Client: Which surface of the target does this nanobody cover?

Consultant: It covers a mostly helical face of a DUF1652 domain-containing protein from Pseudomonas, along with an adjoining strand and loop, where acidic and hydrophobic side chains mix. All structures and binding outcomes here are computed, not measured.

Client: The target sequence is: MTSNMDLRPIIEAAFLPMKCVCDFVSAGLMTIRISNPVTETEEFTFTGIDTTALVTIRDIVGLILEVKAEMRLRRSAFYLHPRGR

The starting nanobody, numbered sequentially along its chain, is: EVQLVESGGGVVQPGRSLRLSCAASGFVFSAFRMHWVRQAPGKGLEWIGNIDKDGNTNYNPSLKSLVTISRDDSTNTLYLQMNSLRAEDTAIYYCARGPAFYVPNPNTPRAIAYWGKGTLVTVSS

Backbone model:
Amino acid sequence: MTSNMDLRPIIEAAFLPMKCVCDFVSAGLMTIRISNPVTETEEFTFTGIDTTALVTIRDIVGLILEVKAEMRLRRSAFYLHPRGR
Amino acid sequence: EVQLVESGGGVVQPGRSLRLSCAASGFVFSAFRMHWVRQAPGKGLEWIGNIDKDGNTNYNPSLKSLVTISRDDSTNTLYLQMNSLRAEDTAIYYCARGPAFYVPNPNTPRAIAYWGKGTLVTVSS
């Protein structure tokens, strides 16, 4: 276990060119905020991230992949439709 | 390396019960919501249900009377109990790890980067 590992640079670099800010809320929770670097409009927010589950680099990569998958889904502009979708 | 390995599939007669297992490794299993999903031949993915880190379950309403999801955090194992099996339950059954972030509606498998290879269940006479 790396007790002094700083998660922030790793996570924030993964979303370039989007601006990513990791906010560490008390009690081991983290929020990831992703915004347009030109307009500074916040486009995505991911809350409730339990940092005690981020033990290894692979855990951090897993988080990044999950966030990117959700971003892709939200960008599709696809809404759920009844029947057939 | 995150690994999810399903087992317990096979050929089973209609009306019988079957218990599937999913062995998890390479991550803090107890910290994650876990899902079961299935895919019948030629069909899309159908969400079965999930179980959160506190043991609370959510089920697809169409399957709720037939299935029970449980977890054993001491052995890093997710379970699916299926009862009164029918021919339409023939499918590949997958376990999946929920995302590390909060999802307001837990009743769909969203943002899932890690899936097992699946185990085949065939319900036939």

With that as the reference, what do A100E and A113Y in CDR3 do?

Consultant: They are expected to hurt badly. The binder's Ala100 makes a backbone hydrogen bond to target Glu66, which Ala113 only grazes. The mutant has no reliable pose, but a glutamate beside Glu66 may be repelled, and tyrosine may crowd the site.

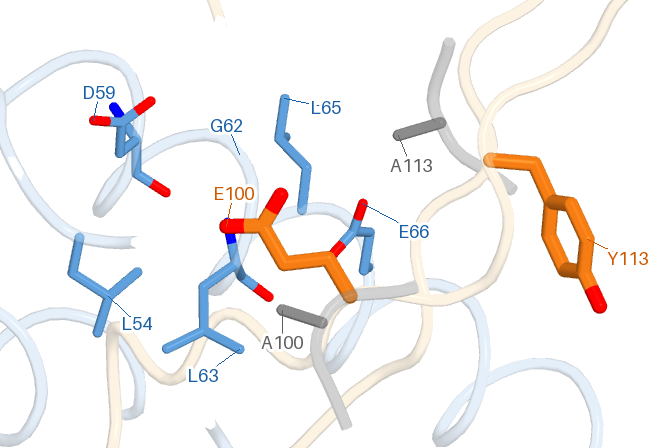
A100E and A113Y are overlaid on the reference pose near target Leu65 and Glu66, with old side chains gray, new ones orange and target residues blue. The close-ups each come from a single predicted structure, whose polar contacts are dashed; a bond that most other predictions lack is treated as absent in the text.

Client: What about R97H with Y102S?

Consultant: Computed binding goes down sharply. In the reference, Arg97 forms a salt bridge with target Glu66, and Tyr102 pairs backbones with target Thr47. The mutant cannot be placed confidently; a shorter, mostly neutral histidine probably cannot keep that bridge.

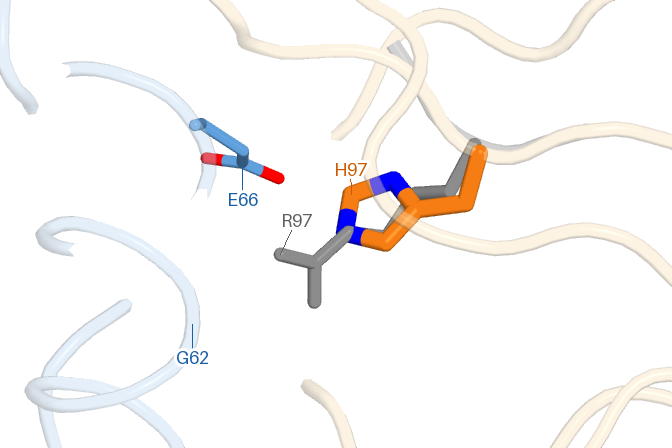
R97H is overlaid on the reference pose near target Gly62 and Glu66.

Client: And D54R with Y102E?

Consultant: This mutant scores above the reference and replaces it. Glu102 keeps the backbone bond to target Thr47 and adds packing against Thr47 and Gly48, while the binder's Pro99 loses contact with target Glu66. CDR2 position 54 has no steady contact before or after, so Glu102 is the likelier contributor, though neither change is isolated.

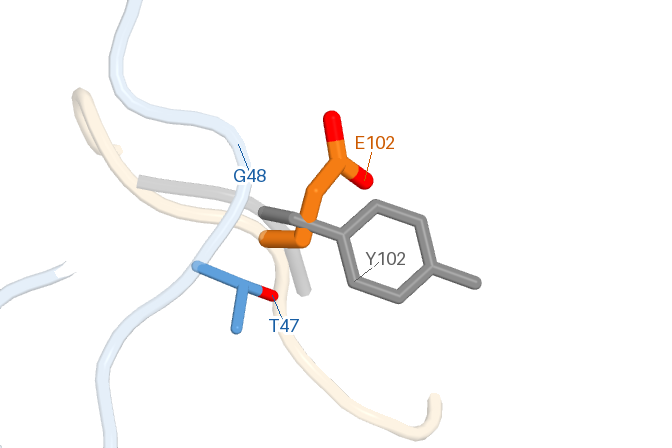
Y102E is shown beside target Thr47 and Gly48.

Client: How do R97Y and F101V fare?

Consultant: They are predicted to destabilize the complex severely, leaving no dependable pose. The binder's Phe101 normally lies against target Phe46, Ile49, Glu66, Val67 and Glu70, spanning strand and helix. Valine may be too small for that patch, and tyrosine lacks the charge for Arg97's salt bridge.

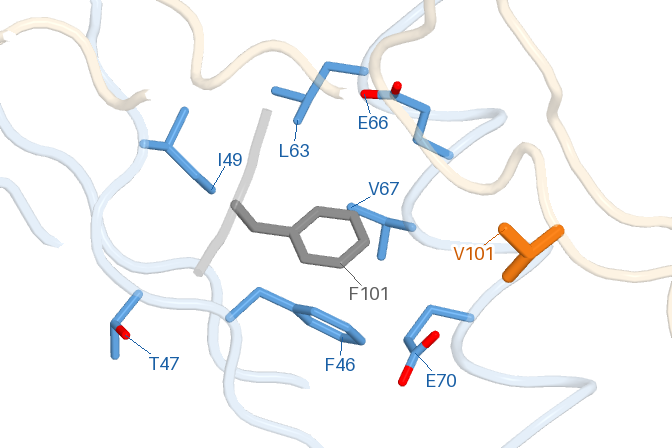
F101V is overlaid on the reference pose near target Phe46, Ile49 and Val67.

Client: What happens with V28S and F101N?

Consultant: The mutant scores far below the reference. Val28 in CDR1 normally touches target Ala53, so both changes put polar groups where hydrophobic contacts were. That is a plausible cost, though the new arrangement is uncertain.

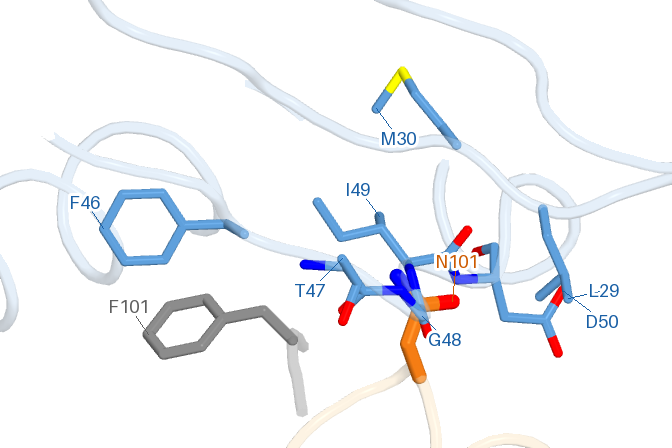
F101N is overlaid on the reference pose near target Phe46 and Ile49.

Client: And V28Y with F101L?

Consultant: Computed binding drops steeply, with no trustworthy pose. Leucine is hydrophobic but lacks Phe101's flat ring, and tyrosine may be too bulky beside target Ala53. Either could be responsible.

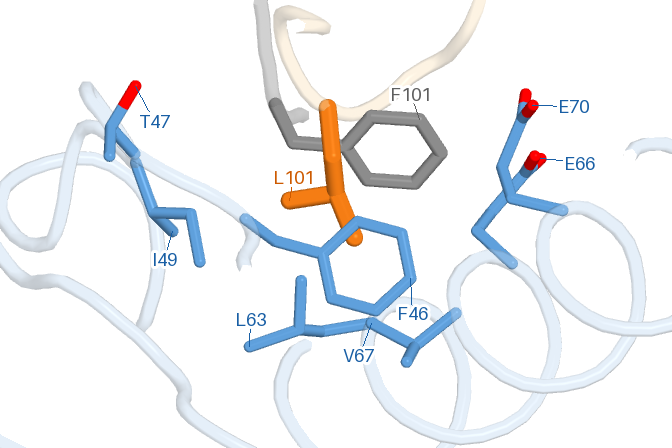
F101L is shown with target Phe46, Ile49 and Val67.

Client: What do A100L and R110D do?

Consultant: Computed binding is about unchanged, so the reference stays. Leu100 keeps the backbone bond and gains packing against target Ile49, Ala53, Leu54 and Leu63. Asp110, further along CDR3, touches target Leu73, giving up both a salt bridge to Glu70 and a like-charge encounter with Arg74. Gains and losses may cancel.

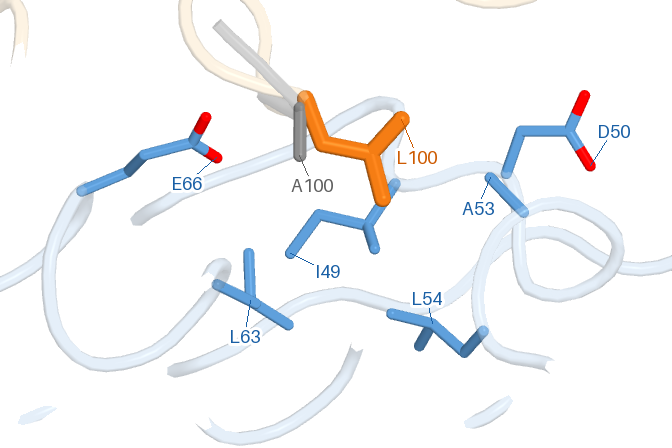
A100L is shown among target Ile49, Ala53, Leu54 and Leu63.

Client: How about F32L with A100R?

Consultant: The pair is predicted to stabilize the complex greatly, and this becomes the reference. Arg100 keeps the backbone bond, lies against target Leu63 and forms salt bridges with Asp59 and Glu66. A long chain with a positive tip suits this hydrophobic patch edged with acids. The binder's Tyr114 also gains a hydrogen bond to Glu66. Leu32 in CDR1 loses the contact with target Ala53, so Arg100 seems the likelier source of the gain.

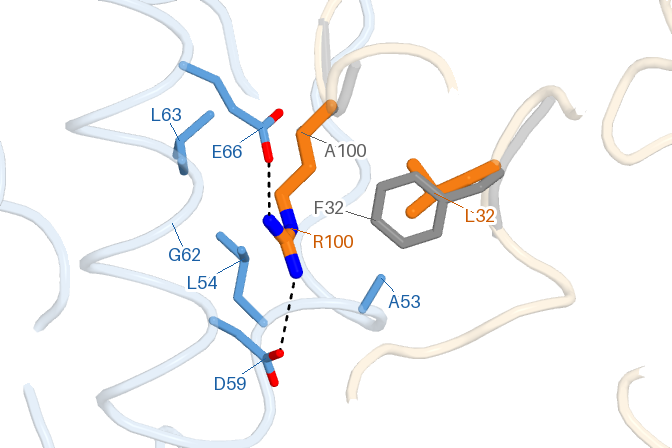
A100R and F32L are shown with target Ala53, Asp59, Leu63 and Glu66.

Client: What about R100A and E102Y?

Consultant: Restoring these starting residues is expected to hurt considerably. Both backbone bonds survive, but Arg100's salt bridges and packing disappear, as does an additional hydrogen bond from Glu102 to target Thr47. This suggests that one or both side chains account for much of the earlier progress.

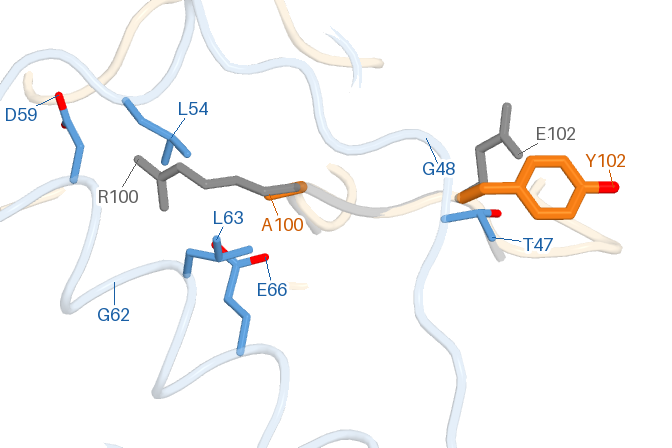
R100A and E102Y are shown with target Thr47, Asp59 and Glu66.

Client: And F101L with Y114S?

Consultant: Computed binding goes far down. Leu101 touches the same five target residues as phenylalanine, but neighboring Glu102 loses its hydrogen bonds to target Thr47. Ser114 also gives up tyrosine's bond and packing with target Glu66, so the damage may come from both sites.

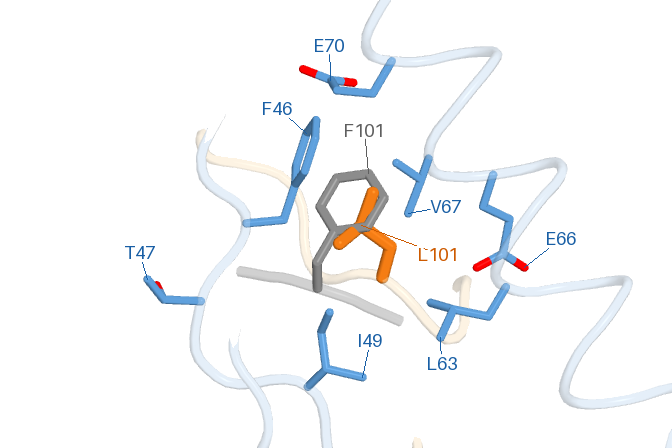
F101L is shown with target Phe46, Thr47 and Glu66.

Client: What do R100K and F101Y do?

Consultant: They score below the reference. Lys100 hydrogen-bonds to the backbone of target Asp59 but makes neither of arginine's salt bridges, so positive charge alone seems insufficient. Tyr101 keeps the ring's contacts, although its hydroxyl could carry a cost.

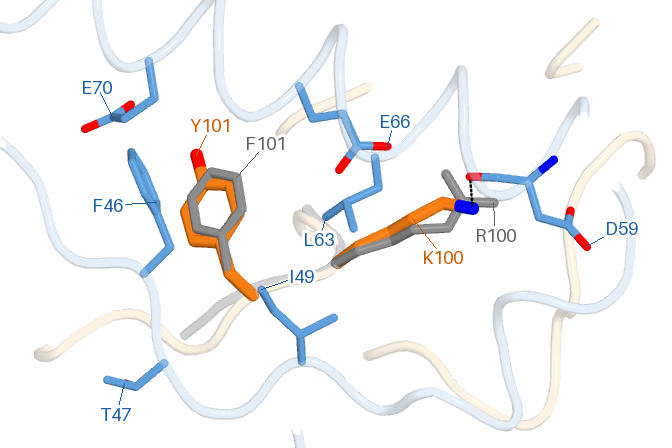
R100K and F101Y are shown with target Phe46, Asp59 and Glu66.

Client: How does A31R with R100H fare?

Consultant: Computed binding goes up, making this the reference. In CDR1, where alanine only brushed the target, Arg31 forms a salt bridge with Asp50, hydrogen-bonds to Thr52 and rests against Ala53. His100 loses arginine's salt bridges but keeps the backbone bond, adds another hydrogen bond to target Glu66 and fits against Leu54 and Leu63. Either change could supply the gain.

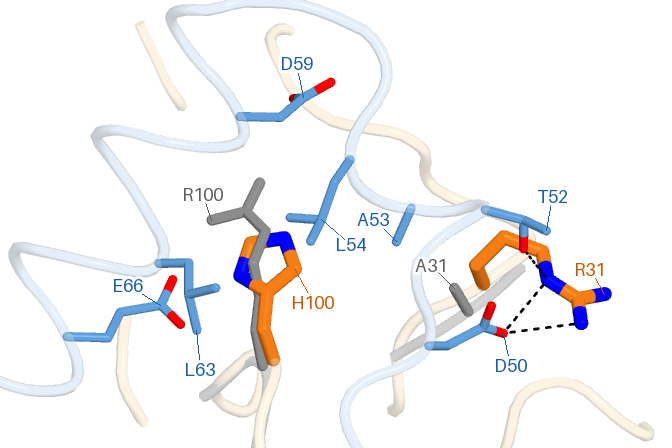
R100H and A31R are shown with target Asp50, Thr52, Leu54 and Glu66.

Client: What about V28M with F101N?

Consultant: They are expected to hurt greatly, and no reliable pose emerges. The reference's Val28 touches target Ala53 and Val55, which methionine might disturb, while small, polar asparagine is probably a poor substitute for the Phe101 ring.

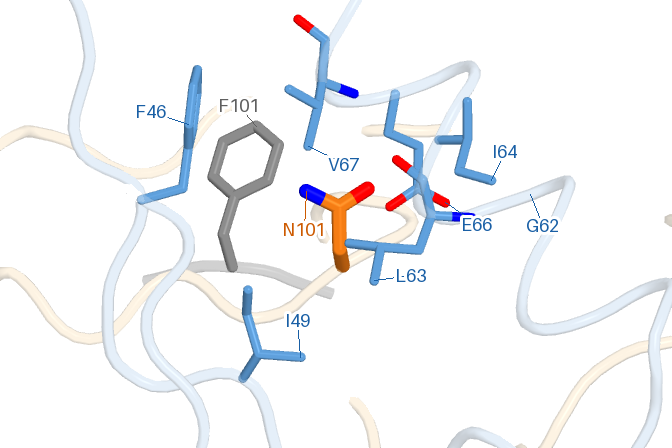
F101N is overlaid on the reference pose near target Phe46, Leu63 and Val67.

Client: And R31A with A113N?

Consultant: The mutant scores about level with the reference and is not carried forward. Ala31 retains only the contact with target Ala53. Asn113 touches target Glu66 as alanine did, and the binder's Tyr114 regains its hydrogen bond there. Either Arg31's polar contacts add little, or the regained bond offsets their loss.

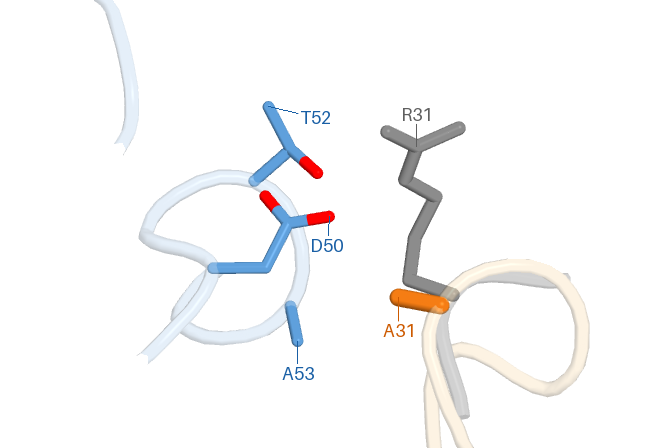
R31A is shown beside target Asp50, Thr52 and Ala53.

Client: What happens with R97K and H100N?

Consultant: They are predicted to destabilize the complex. Lys97 preserves the salt bridge to target Glu66. Asn100 reaches target Ile49 and the Asp50 backbone, but loses histidine's packing against Leu54, Leu63 and Glu66 and its extra hydrogen bond. That trade may explain the decline, though lysine could contribute.

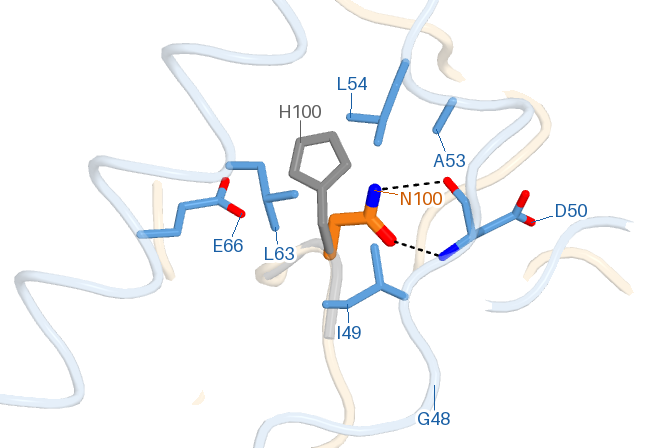
H100N is shown with target Ile49, Asp50, Leu54 and Leu63.

Client: How about F27T and R31F in CDR1?

Consultant: Computed binding falls a long way. Phe31 lies against target Thr52 and Ala53 without arginine's polar bonds, and position 27 only skims target Asp59 either way. The binder's Val28 and Tyr114 each lose a contact too. Since alanine at 31 was tolerated alongside A113N, the lost salt bridge seems an incomplete explanation; Phe27 may support the loop's shape.

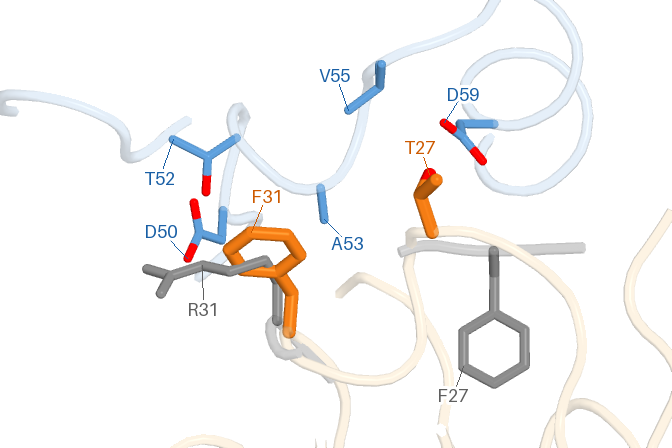
R31F and F27T are shown with target Asp50, Thr52, Ala53 and Asp59.

Client: And L32W with F101H?

Consultant: This mutant scores far below the reference and cannot be placed with confidence. Histidine is smaller and more polar than Phe101, so a ring alone may not satisfy that patch. Tryptophan might also crowd target Ala53, which Leu32 scarcely reaches.

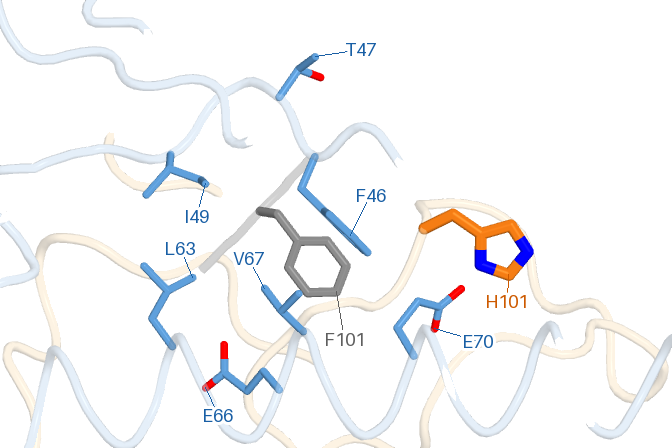
F101H is overlaid on the reference pose near target Phe46, Ile49 and Val67.

Client: What do F101L and E102D do?

Consultant: They are predicted to destabilize the complex substantially. Leu101 keeps phenylalanine's packing partners, but Asp102 loses the backbone bond to target Thr47, and the binder's Ala113 and Tyr114 come away from target Glu66. The Thr47 bond also vanished when F101L accompanied Y114S, hinting that leucine shifts the loop.

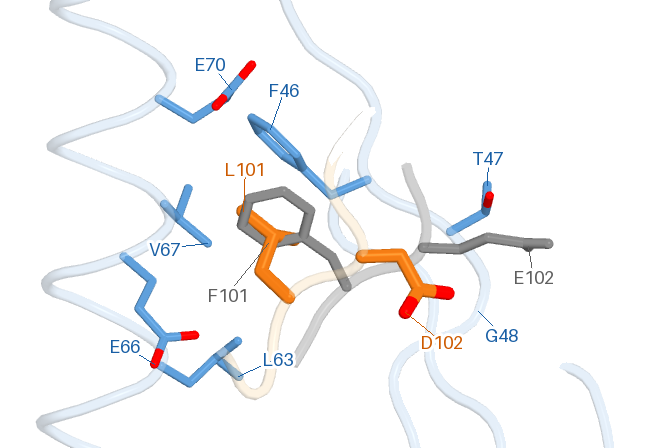
F101L and E102D are shown with target Phe46, Thr47 and Gly48.

Client: And R31T with R97F?

Consultant: These are expected to hurt severely. They remove the arginines that pair with target Asp50 and Glu66, and no dependable pose remains. Every mutant lacking a positive residue at 97 fares this way, which points to that bridge, although each carries a second change.

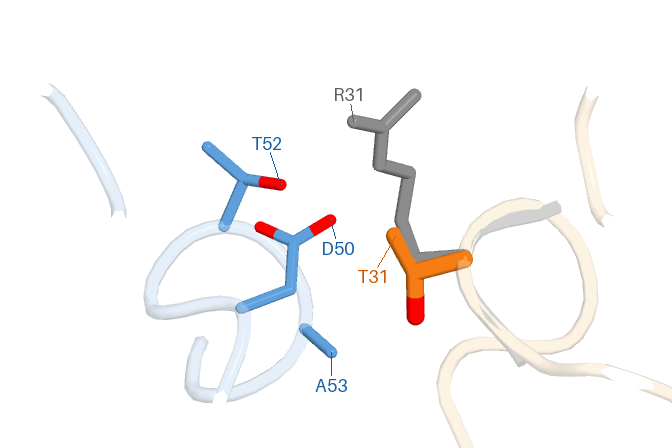
R31T is overlaid on the reference pose near target Asp50, Thr52 and Ala53.

Client: Which design is best overall?

Consultant: The reference carrying A31R, F32L, D54R, A100H and Y102E. It scores far above the start, with a confidently predicted interface.

Its sequence is: EVQLVESGGGVVQPGRSLRLSCAASGFVFSRLRMHWVRQAPGKGLEWIGNIDKRGNTNYNPSLKSLVTISRDDSTNTLYLQMNSLRAEDTAIYYCARGPHFEVPNPNTPRAIAYWGKGTLVTVSS

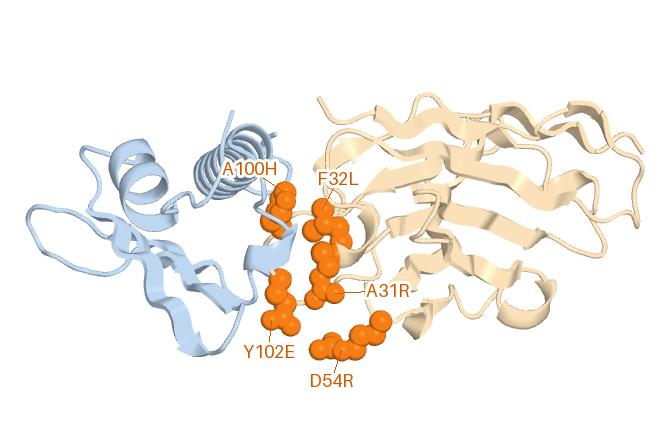
The whole final complex shows the target in pale blue and the binder in pale orange, with side chains that differ from the start as orange spheres.

Client: What does this target want from a binder?

Consultant: The predictions favor a CDR3 gathered around target Glu66, with a positive residue at 97, preferably arginine, and Tyr114 alongside. They favor phenylalanine at 101 against target Phe46, Ile49 and Val67, followed by Glu102 pairing backbones with target Thr47. Position 100 does best with histidine or arginine, which combine packing against target Leu63 with polar bonds to Glu66.

At the edge, the binder's Val28 covers target Ala53 and Val55, while its Lys53 and Arg31 pair with target Asp50, though Arg31 appears replaceable. Because changes came in pairs, these preferences are inferences, but the predictions argue against neutral residues at 97, an acid at 100, and smaller or more polar replacements for Phe101.